Interviewer: The target is the protein-export protein SecB from Xanthomonas axonopodis pv. citri: MSDEILNGAAAPADAAAGPAFTIEKIYVKDVSFESPNAPAVFNDANQPELQLNLNQKVQRLNDNAFEVVLAVTLTCTAGGKTAYVAEVQQAGVFGLVGLDPQAIDVLLGTQCPNILFPYVRTLVSDLIQAGGFPPFYLQPINFEALYAETLRQRQNEGTSLADSEPAGNA

The starting nanobody, numbered sequentially along its chain, is: ELQLVESGGGLVQAGGSLTVSCAASGDVKRIVLMGWSRQAPGKERELVAEIYKDGTINYADTVKGRFTISRDNAKNTLYLQMNSLKPEDTAMYYCAAIARYDDDFNLHWGQGTQVTVSG

Computed backbone of the complex, before any changes:
Amino acid sequence: MSDEILNGAAAPADAAAGPAFTIEKIYVKDVSFESPNAPAVFNDANQPELQLNLNQKVQRLNDNAFEVVLAVTLTCTAGGKTAYVAEVQQAGVFGLVGLDPQAIDVLLGTQCPNILFPYVRTLVSDLIQAGGFPPFYLQPINFEALYAETLRQRQNEGTSLADSEPAGNA
Amino acid sequence: ELQLVESGGGLVQAGGSLTVSCAASGDVKRIVLMGWSRQAPGKERELVAEIYKDGTINYADTVKGRFTISRDNAKNTLYLQMNSLKPEDTAMYYCAAIARYDDDFNLHWGQGTQVTVSG
């Protein structure tokens, strides 16, 4: 039955042409895994240490579309030696129509990485398990909070010289 | 590089209290948030508490009202005061920090400190 779809299509043309945020495509742009000290590393009793690098790249494709790439590198070391390195570059093309520049910036910095992150979590865990290591799942990241910190950094870089003194923190 | 070193873990009786600490060194001025996660045997790692540069704090529902996160910015040390401890709080507790390098965010975890609650 398609009457629910037709009910949406019955809306006025200007309402159908209003602001929109759409997912046009989700895809992996790059993936890698290495374990340079296997197989000896599987007998290492040292406690693993994890480090994650997260980067977001945004490329405007046209007036209405952006590619967002969420790049994650997870590095595990044990006893000062690399156990593994897993890298995922998860991408999406997002349509952003009828939105002002501030709304676009917010969506690109929050909604888009929130949409991409579960794909990254799964692929990272799959890579680790394929490498012969126990599964590890990335915990949720508060992209809204990271975006807020990015905005504060932009404001501080353009703020008064009175704020140029070092913070009391080391 | 940013380095995180946890301490203060140990054995404690149910109903007791314990404070764990995390000393940060290196690129500490780049830190935008710090927090604690924990992993019990056979369970997934879960967020416990986090504190942002602006002082905003979030707690997991399972610890709200019992645990207090704080940071001494002069010493670059993060604390987790754990009160009314339960056996289910037994876990390896990991300090975590996110540091910003231009367009990159680096999340680093320490090696962890074991908290065991006997009951």

Designer: Every structure and outcome here is a computed prediction, not a laboratory measurement.

Interviewer: Does the binder's I98->W variant gain or lose affinity?

Designer: Neither; predicted affinity is about unchanged. In CDR3, isoleucine rests against target L146, while the larger tryptophan also reaches L54 and I141. However, the binder shifts and loses two hydrogen bonds to target Q139, which may cancel the extra packing. The starting design remains the incumbent.

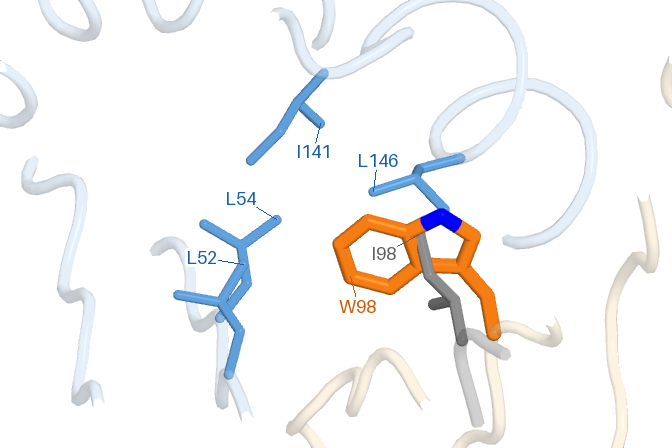
I98->W beside target L52, L54, I141 and L146, with the old side chain gray, the new one orange and target residues blue. The close-ups each come from a single predicted structure, whose polar contacts are dashed; a bond that most other predictions lack is treated as absent in the text.

Interviewer: Briefly: D104->V and binding?

Designer: It impairs predicted binding and is dropped. This CDR3 aspartate hydrogen-bonds to N55 on a target strand. Valine still touches that asparagine but has no polar group to offer, a plausible cause, though the pose also shifts.

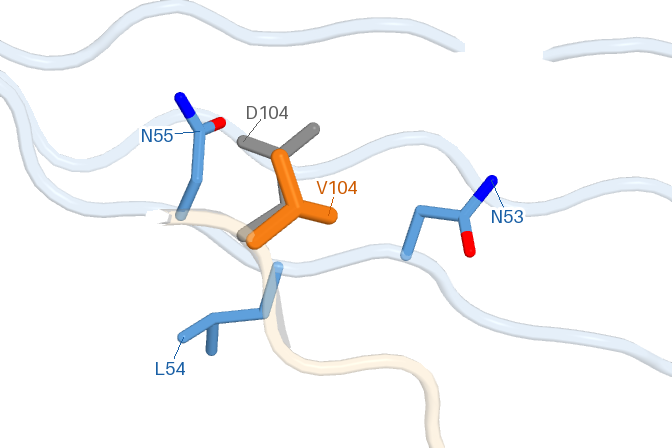
D104->V beside target N53, L54 and N55.

Interviewer: Is binding preserved in the K53->R/I98->W variant?

Designer: Preserved and improved, in the prediction, so this becomes the incumbent. In CDR2, lysine only grazes the target's helical E149, whereas arginine forms a salt bridge with it, despite the like charge of target R152 nearby. The tryptophan lies against target L52, L54 and I141. Since it was neutral alone, the arginine probably matters, either by itself or in combination.

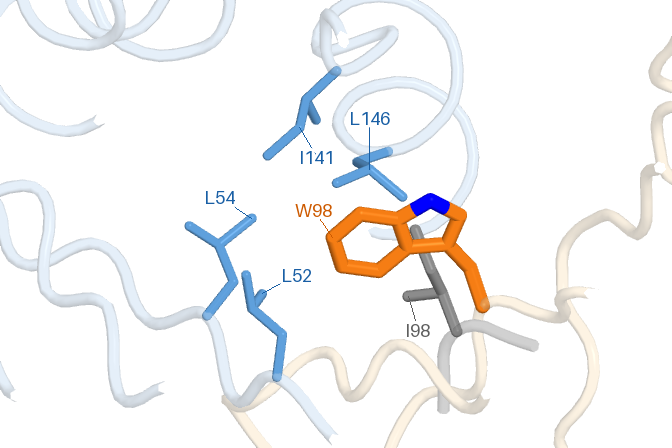
I98->W beside target L52, L54, I141 and L146.

Interviewer: Tell me whether N106->Q gains or loses affinity.

Designer: Neither; computed affinity holds, and the incumbent stays. The longer CDR3 amide moves its hydrogen bond from target N53 to Q51 while still touching N53, apparently an even trade along the strand.

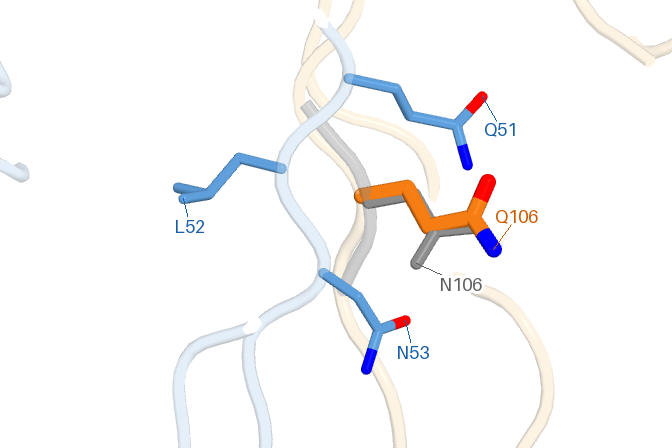
N106->Q beside target Q51, L52 and N53.

Interviewer: What does D104->H do to binding?

Designer: It improves predicted binding and is carried forward. In the incumbent, aspartate hydrogen-bonds to target N53 and N55. Histidine contacts both but bonds only to N53, while binder S37 gains a bond to target Q139. A largely neutral polar ring may suit these uncharged amides better, but the contacts don't clearly explain the gain.

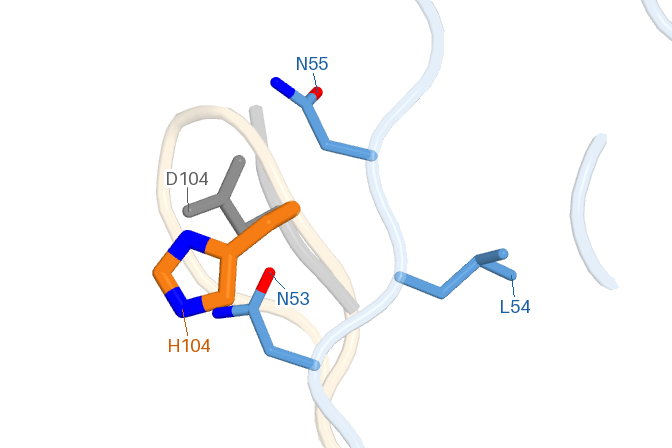
D104->H beside target N53, L54 and N55.

Interviewer: With that histidine in place, is binding preserved after N106->Q?

Designer: Yes, modelled binding is essentially preserved, and the incumbent stands. Glutamine keeps the hydrogen bond to target N53 and adds contact with Q51, but binder H104 loses its own bond to that asparagine, perhaps offsetting any benefit.

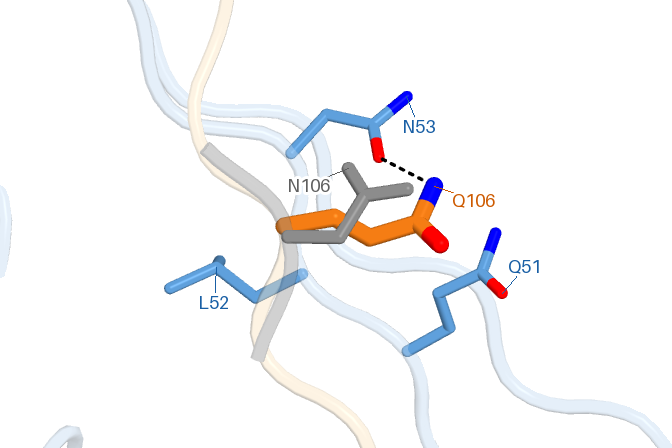
N106->Q beside target Q51, L52 and N53.

Interviewer: Does V32->Y gain or lose affinity?

Designer: Neither, by prediction, so valine stays. Both side chains lean from CDR1 onto target E149. The larger ring finds no additional partner, which suggests that bulk here has little to contribute.

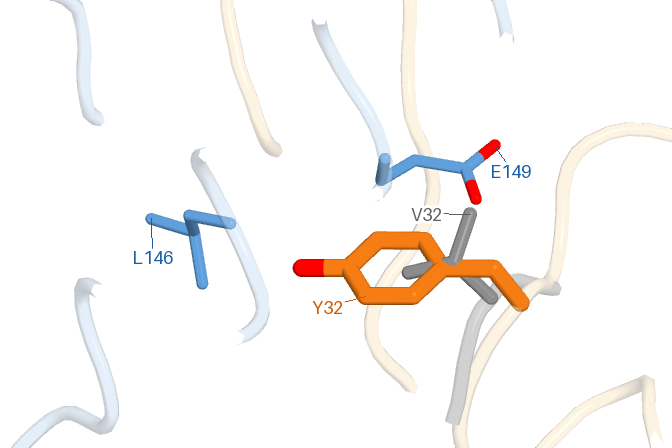
V32->Y beside target L146 and E149.

Interviewer: Briefly: R53->E/H104->E and binding?

Designer: The pair severely impairs predicted binding and is discarded. Binder position 53 loses its salt bridge and now puts an acid near target E149, hardly touching it. Glutamate at 104 keeps the hydrogen bond to target N53 but loses the histidine's packing against N53 and N55. Charge reversal is a likely cause, though this step cannot separate the mutations.

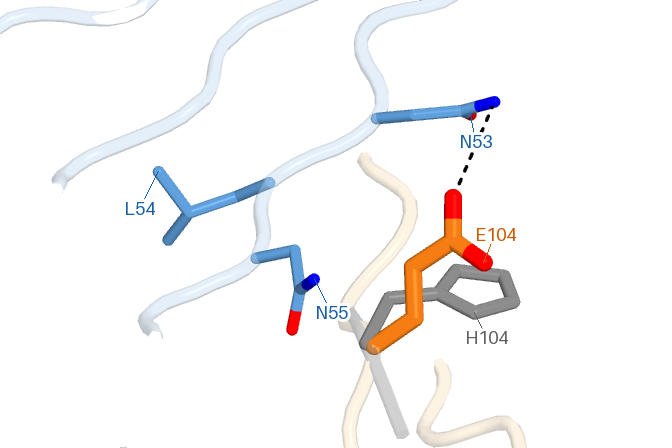
H104->E beside target N53, L54 and N55.

Interviewer: Is binding preserved in the N106->L variant?

Designer: Yes, it is predicted to be about the same, leaving the incumbent in place. Leucine exchanges the hydrogen bond to target N53 for packing against Q51 and N53, and the pose shifts. That bond therefore seems replaceable.

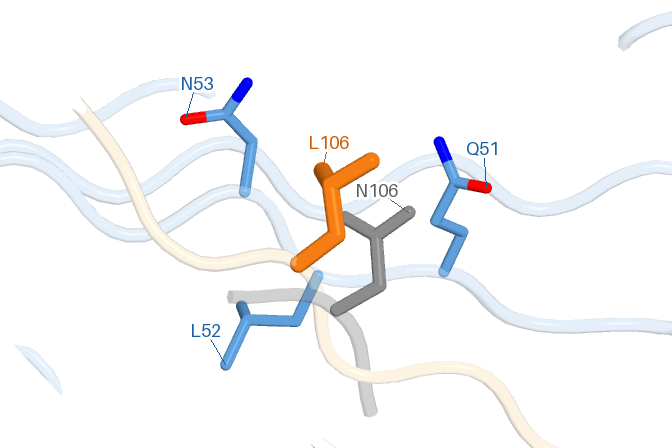
N106->L beside target Q51, L52 and N53.

Interviewer: Tell me whether R100->S/D103->Q gains or loses affinity.

Designer: It loses predicted affinity, and neither CDR3 mutation is kept. Arginine lies along the target helix and hydrogen-bonds to T150 and Q153; the short serine retains only the Q153 bond. Binder position 103 merely brushes the target either way. Lost reach to the helix may explain the decline, but neither mutation appears alone.

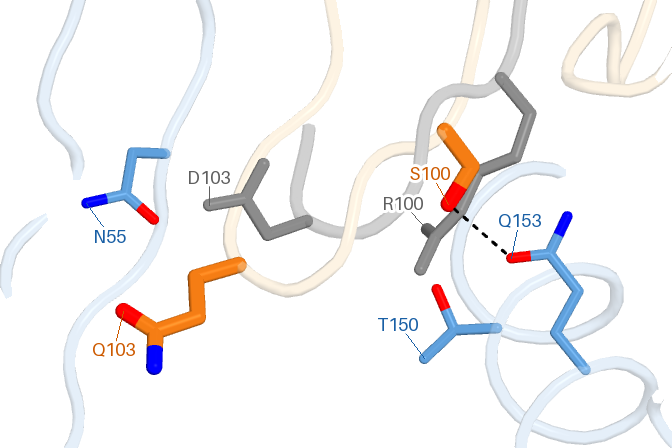
R100->S/D103->Q beside target N55, T150 and Q153.

Interviewer: How does L33->Y affect binding?

Designer: It improves computed binding and joins the incumbent. The CDR1 leucine scarcely reaches target A145. Tyrosine settles against target N142, A145 and L146 and hydrogen-bonds to the N142 backbone. It seems to fill unused space, with a ring for the nonpolar helix surface and a hydroxyl for the adjoining loop.

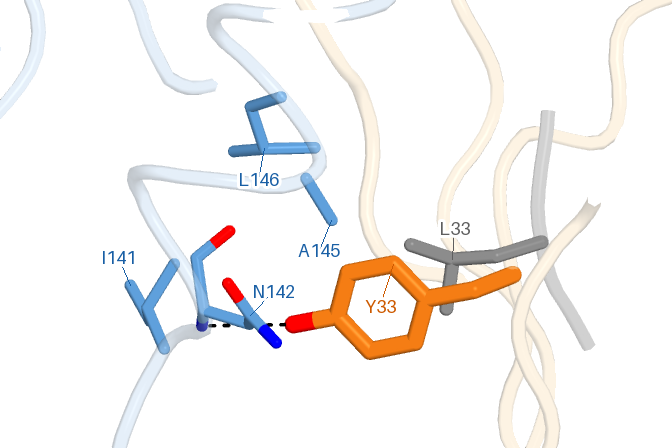
L33->Y beside target I141, N142, A145 and L146.

Interviewer: Is binding preserved with Y33->M?

Designer: No, predicted binding is reduced, so tyrosine stays. Methionine makes no lasting contact, giving up both the backbone bond and the packing around target N142. A flexible hydrophobic chain appears insufficient here.

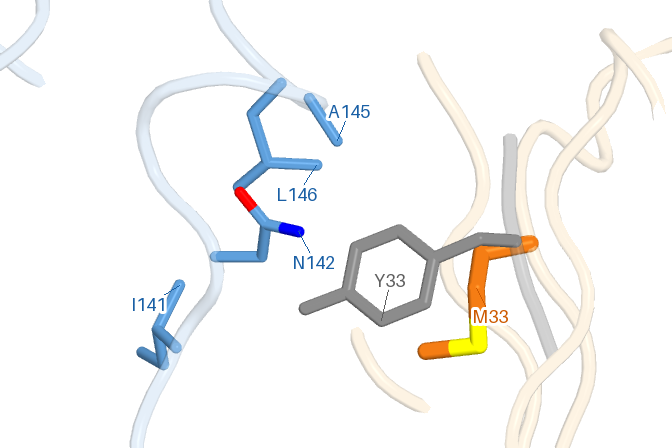
Y33->M beside target I141, N142, A145 and L146.

Interviewer: Does R100->N/N106->T gain or lose affinity?

Designer: Neither; expected affinity is similar, and the incumbent remains. Asparagine replaces the arginine's hydrogen bond to target T150 with bonds to E149 and Q153. Threonine keeps the bond to target N53 and also touches Q51. Binder position 100 may not need a positive charge if it still engages the helix.

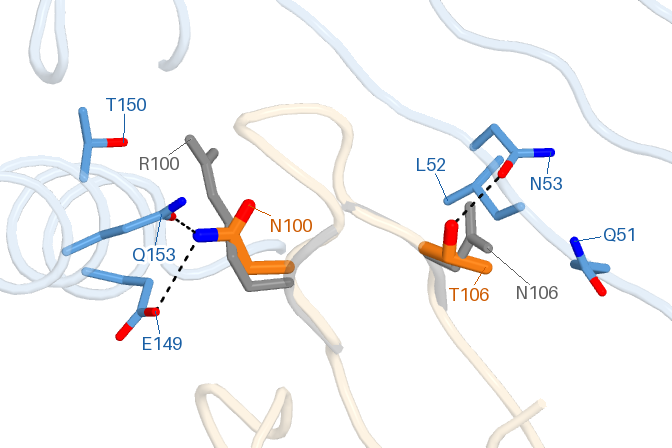
R100->N/N106->T beside target Q51, L52, N53, E149, T150 and Q153.

Interviewer: Briefly: F105->R and binding?

Designer: It greatly impairs predicted binding and is rejected. The CDR3 phenylalanine pairs backbone to backbone with target L54 and rests its ring on L146 and E149. With arginine, the binder cannot be placed reliably, so there are no new contacts to interpret. Plausibly, a charge is poorly tolerated beside those leucines.

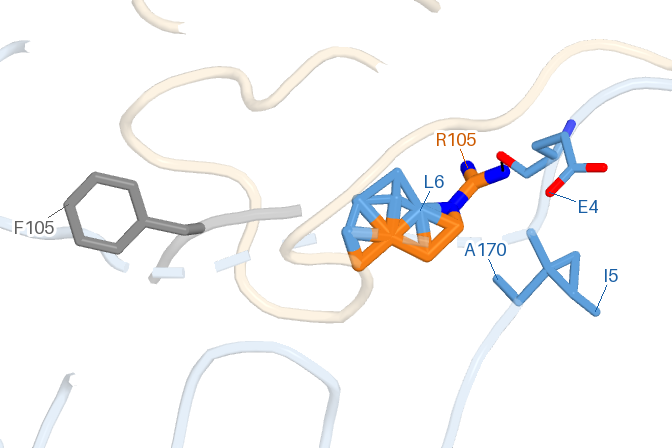
F105->R, with the old binder laid onto the new pose and target E4, I5, L6 and A170 drawn.

Interviewer: Is binding preserved with F105->M?

Designer: No, modelled binding is sharply reduced, and phenylalanine stays. Methionine keeps the backbone bond and touches target L54 and L146, though no longer E149. Some hydrogen bonds change elsewhere, but the contacts don't fully explain so large a drop. Both replacements suggest that the ring's shape matters as well as its hydrophobicity.

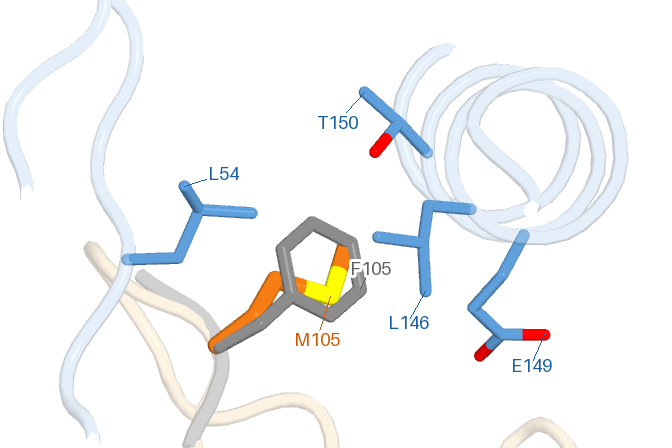
F105->M beside target L54, L146, E149 and T150.

Interviewer: On the present incumbent, does N106->Q gain or lose affinity?

Designer: Neither; predicted affinity is again level, so asparagine stays. Glutamine keeps the bond to target N53 and adds contact with Q51, while binder H104 again loses its hydrogen bond.

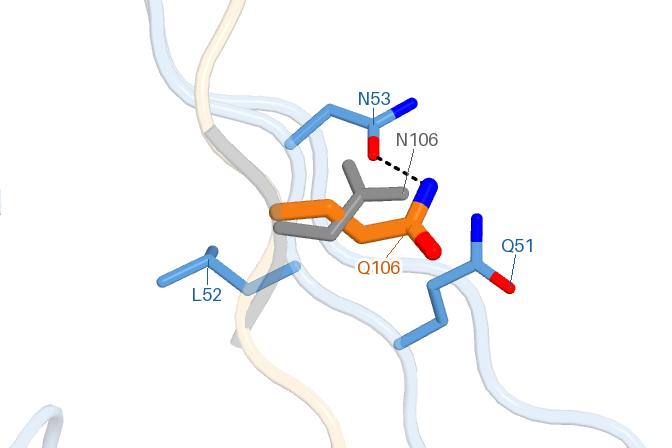
N106->Q beside target Q51, L52 and N53.

Interviewer: Briefly: Y33->N and binding?

Designer: It impairs predicted binding and is not kept. Asparagine makes no stable contact where tyrosine engages target N142, A145 and L146. It can form hydrogen bonds, but is probably too short to reach.

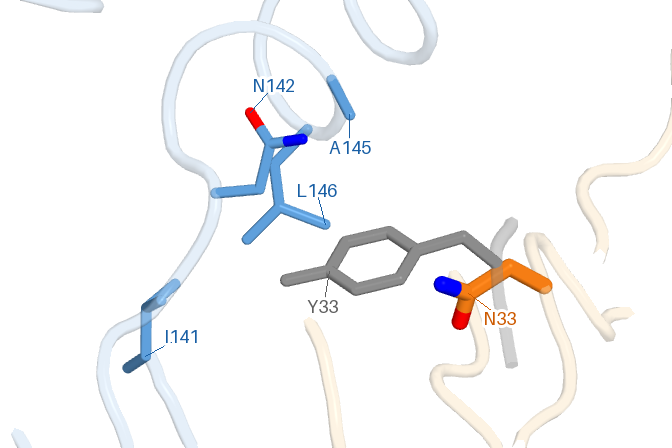
Y33->N beside target I141, N142, A145 and L146.

Interviewer: Which design is best overall?

Designer: The incumbent carrying L33->Y/K53->R/I98->W/D104->H. It is predicted to bind far better than the start, with a confidently modelled interface. Its sequence is: ELQLVESGGGLVQAGGSLTVSCAASGDVKRIVYMGWSRQAPGKERELVAEIYRDGTINYADTVKGRFTISRDNAKNTLYLQMNSLKPEDTAMYYCAAWARYDDHFNLHWGQGTQVTVSG

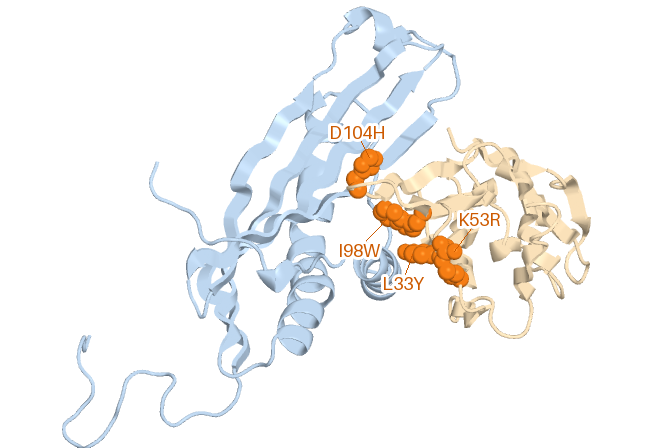
The whole final complex, with the target pale blue, the binder pale orange and side chains that differ from the start as orange spheres.

Interviewer: What does this target want from a binder?

Designer: The predictions favor a CDR3 that pairs with the target's strand, joining the backbones of binder F105 and L107 to target L54 and L52. Phenylalanine is strongly preferred at 105 over either replacement. Binder W98 and framework W109 cover neighboring hydrophobic surface, although W98 brings no gain alone and W109 is never varied.

Toward the target's helix, they favor tyrosine at binder position 33 for packing and a backbone hydrogen bond, arginine at 53 facing target E149, and a polar residue at 100 that keeps good contact with the helix. Histidine does best at binder position 104, while 106 accepts several side chains and 32 accepts tyrosine, without benefit.

They argue against replacing the binder's rings at 33 and 105, against valine at 104, and against two combinations: acids at 53 and 104, and serine at 100 with glutamine at 103.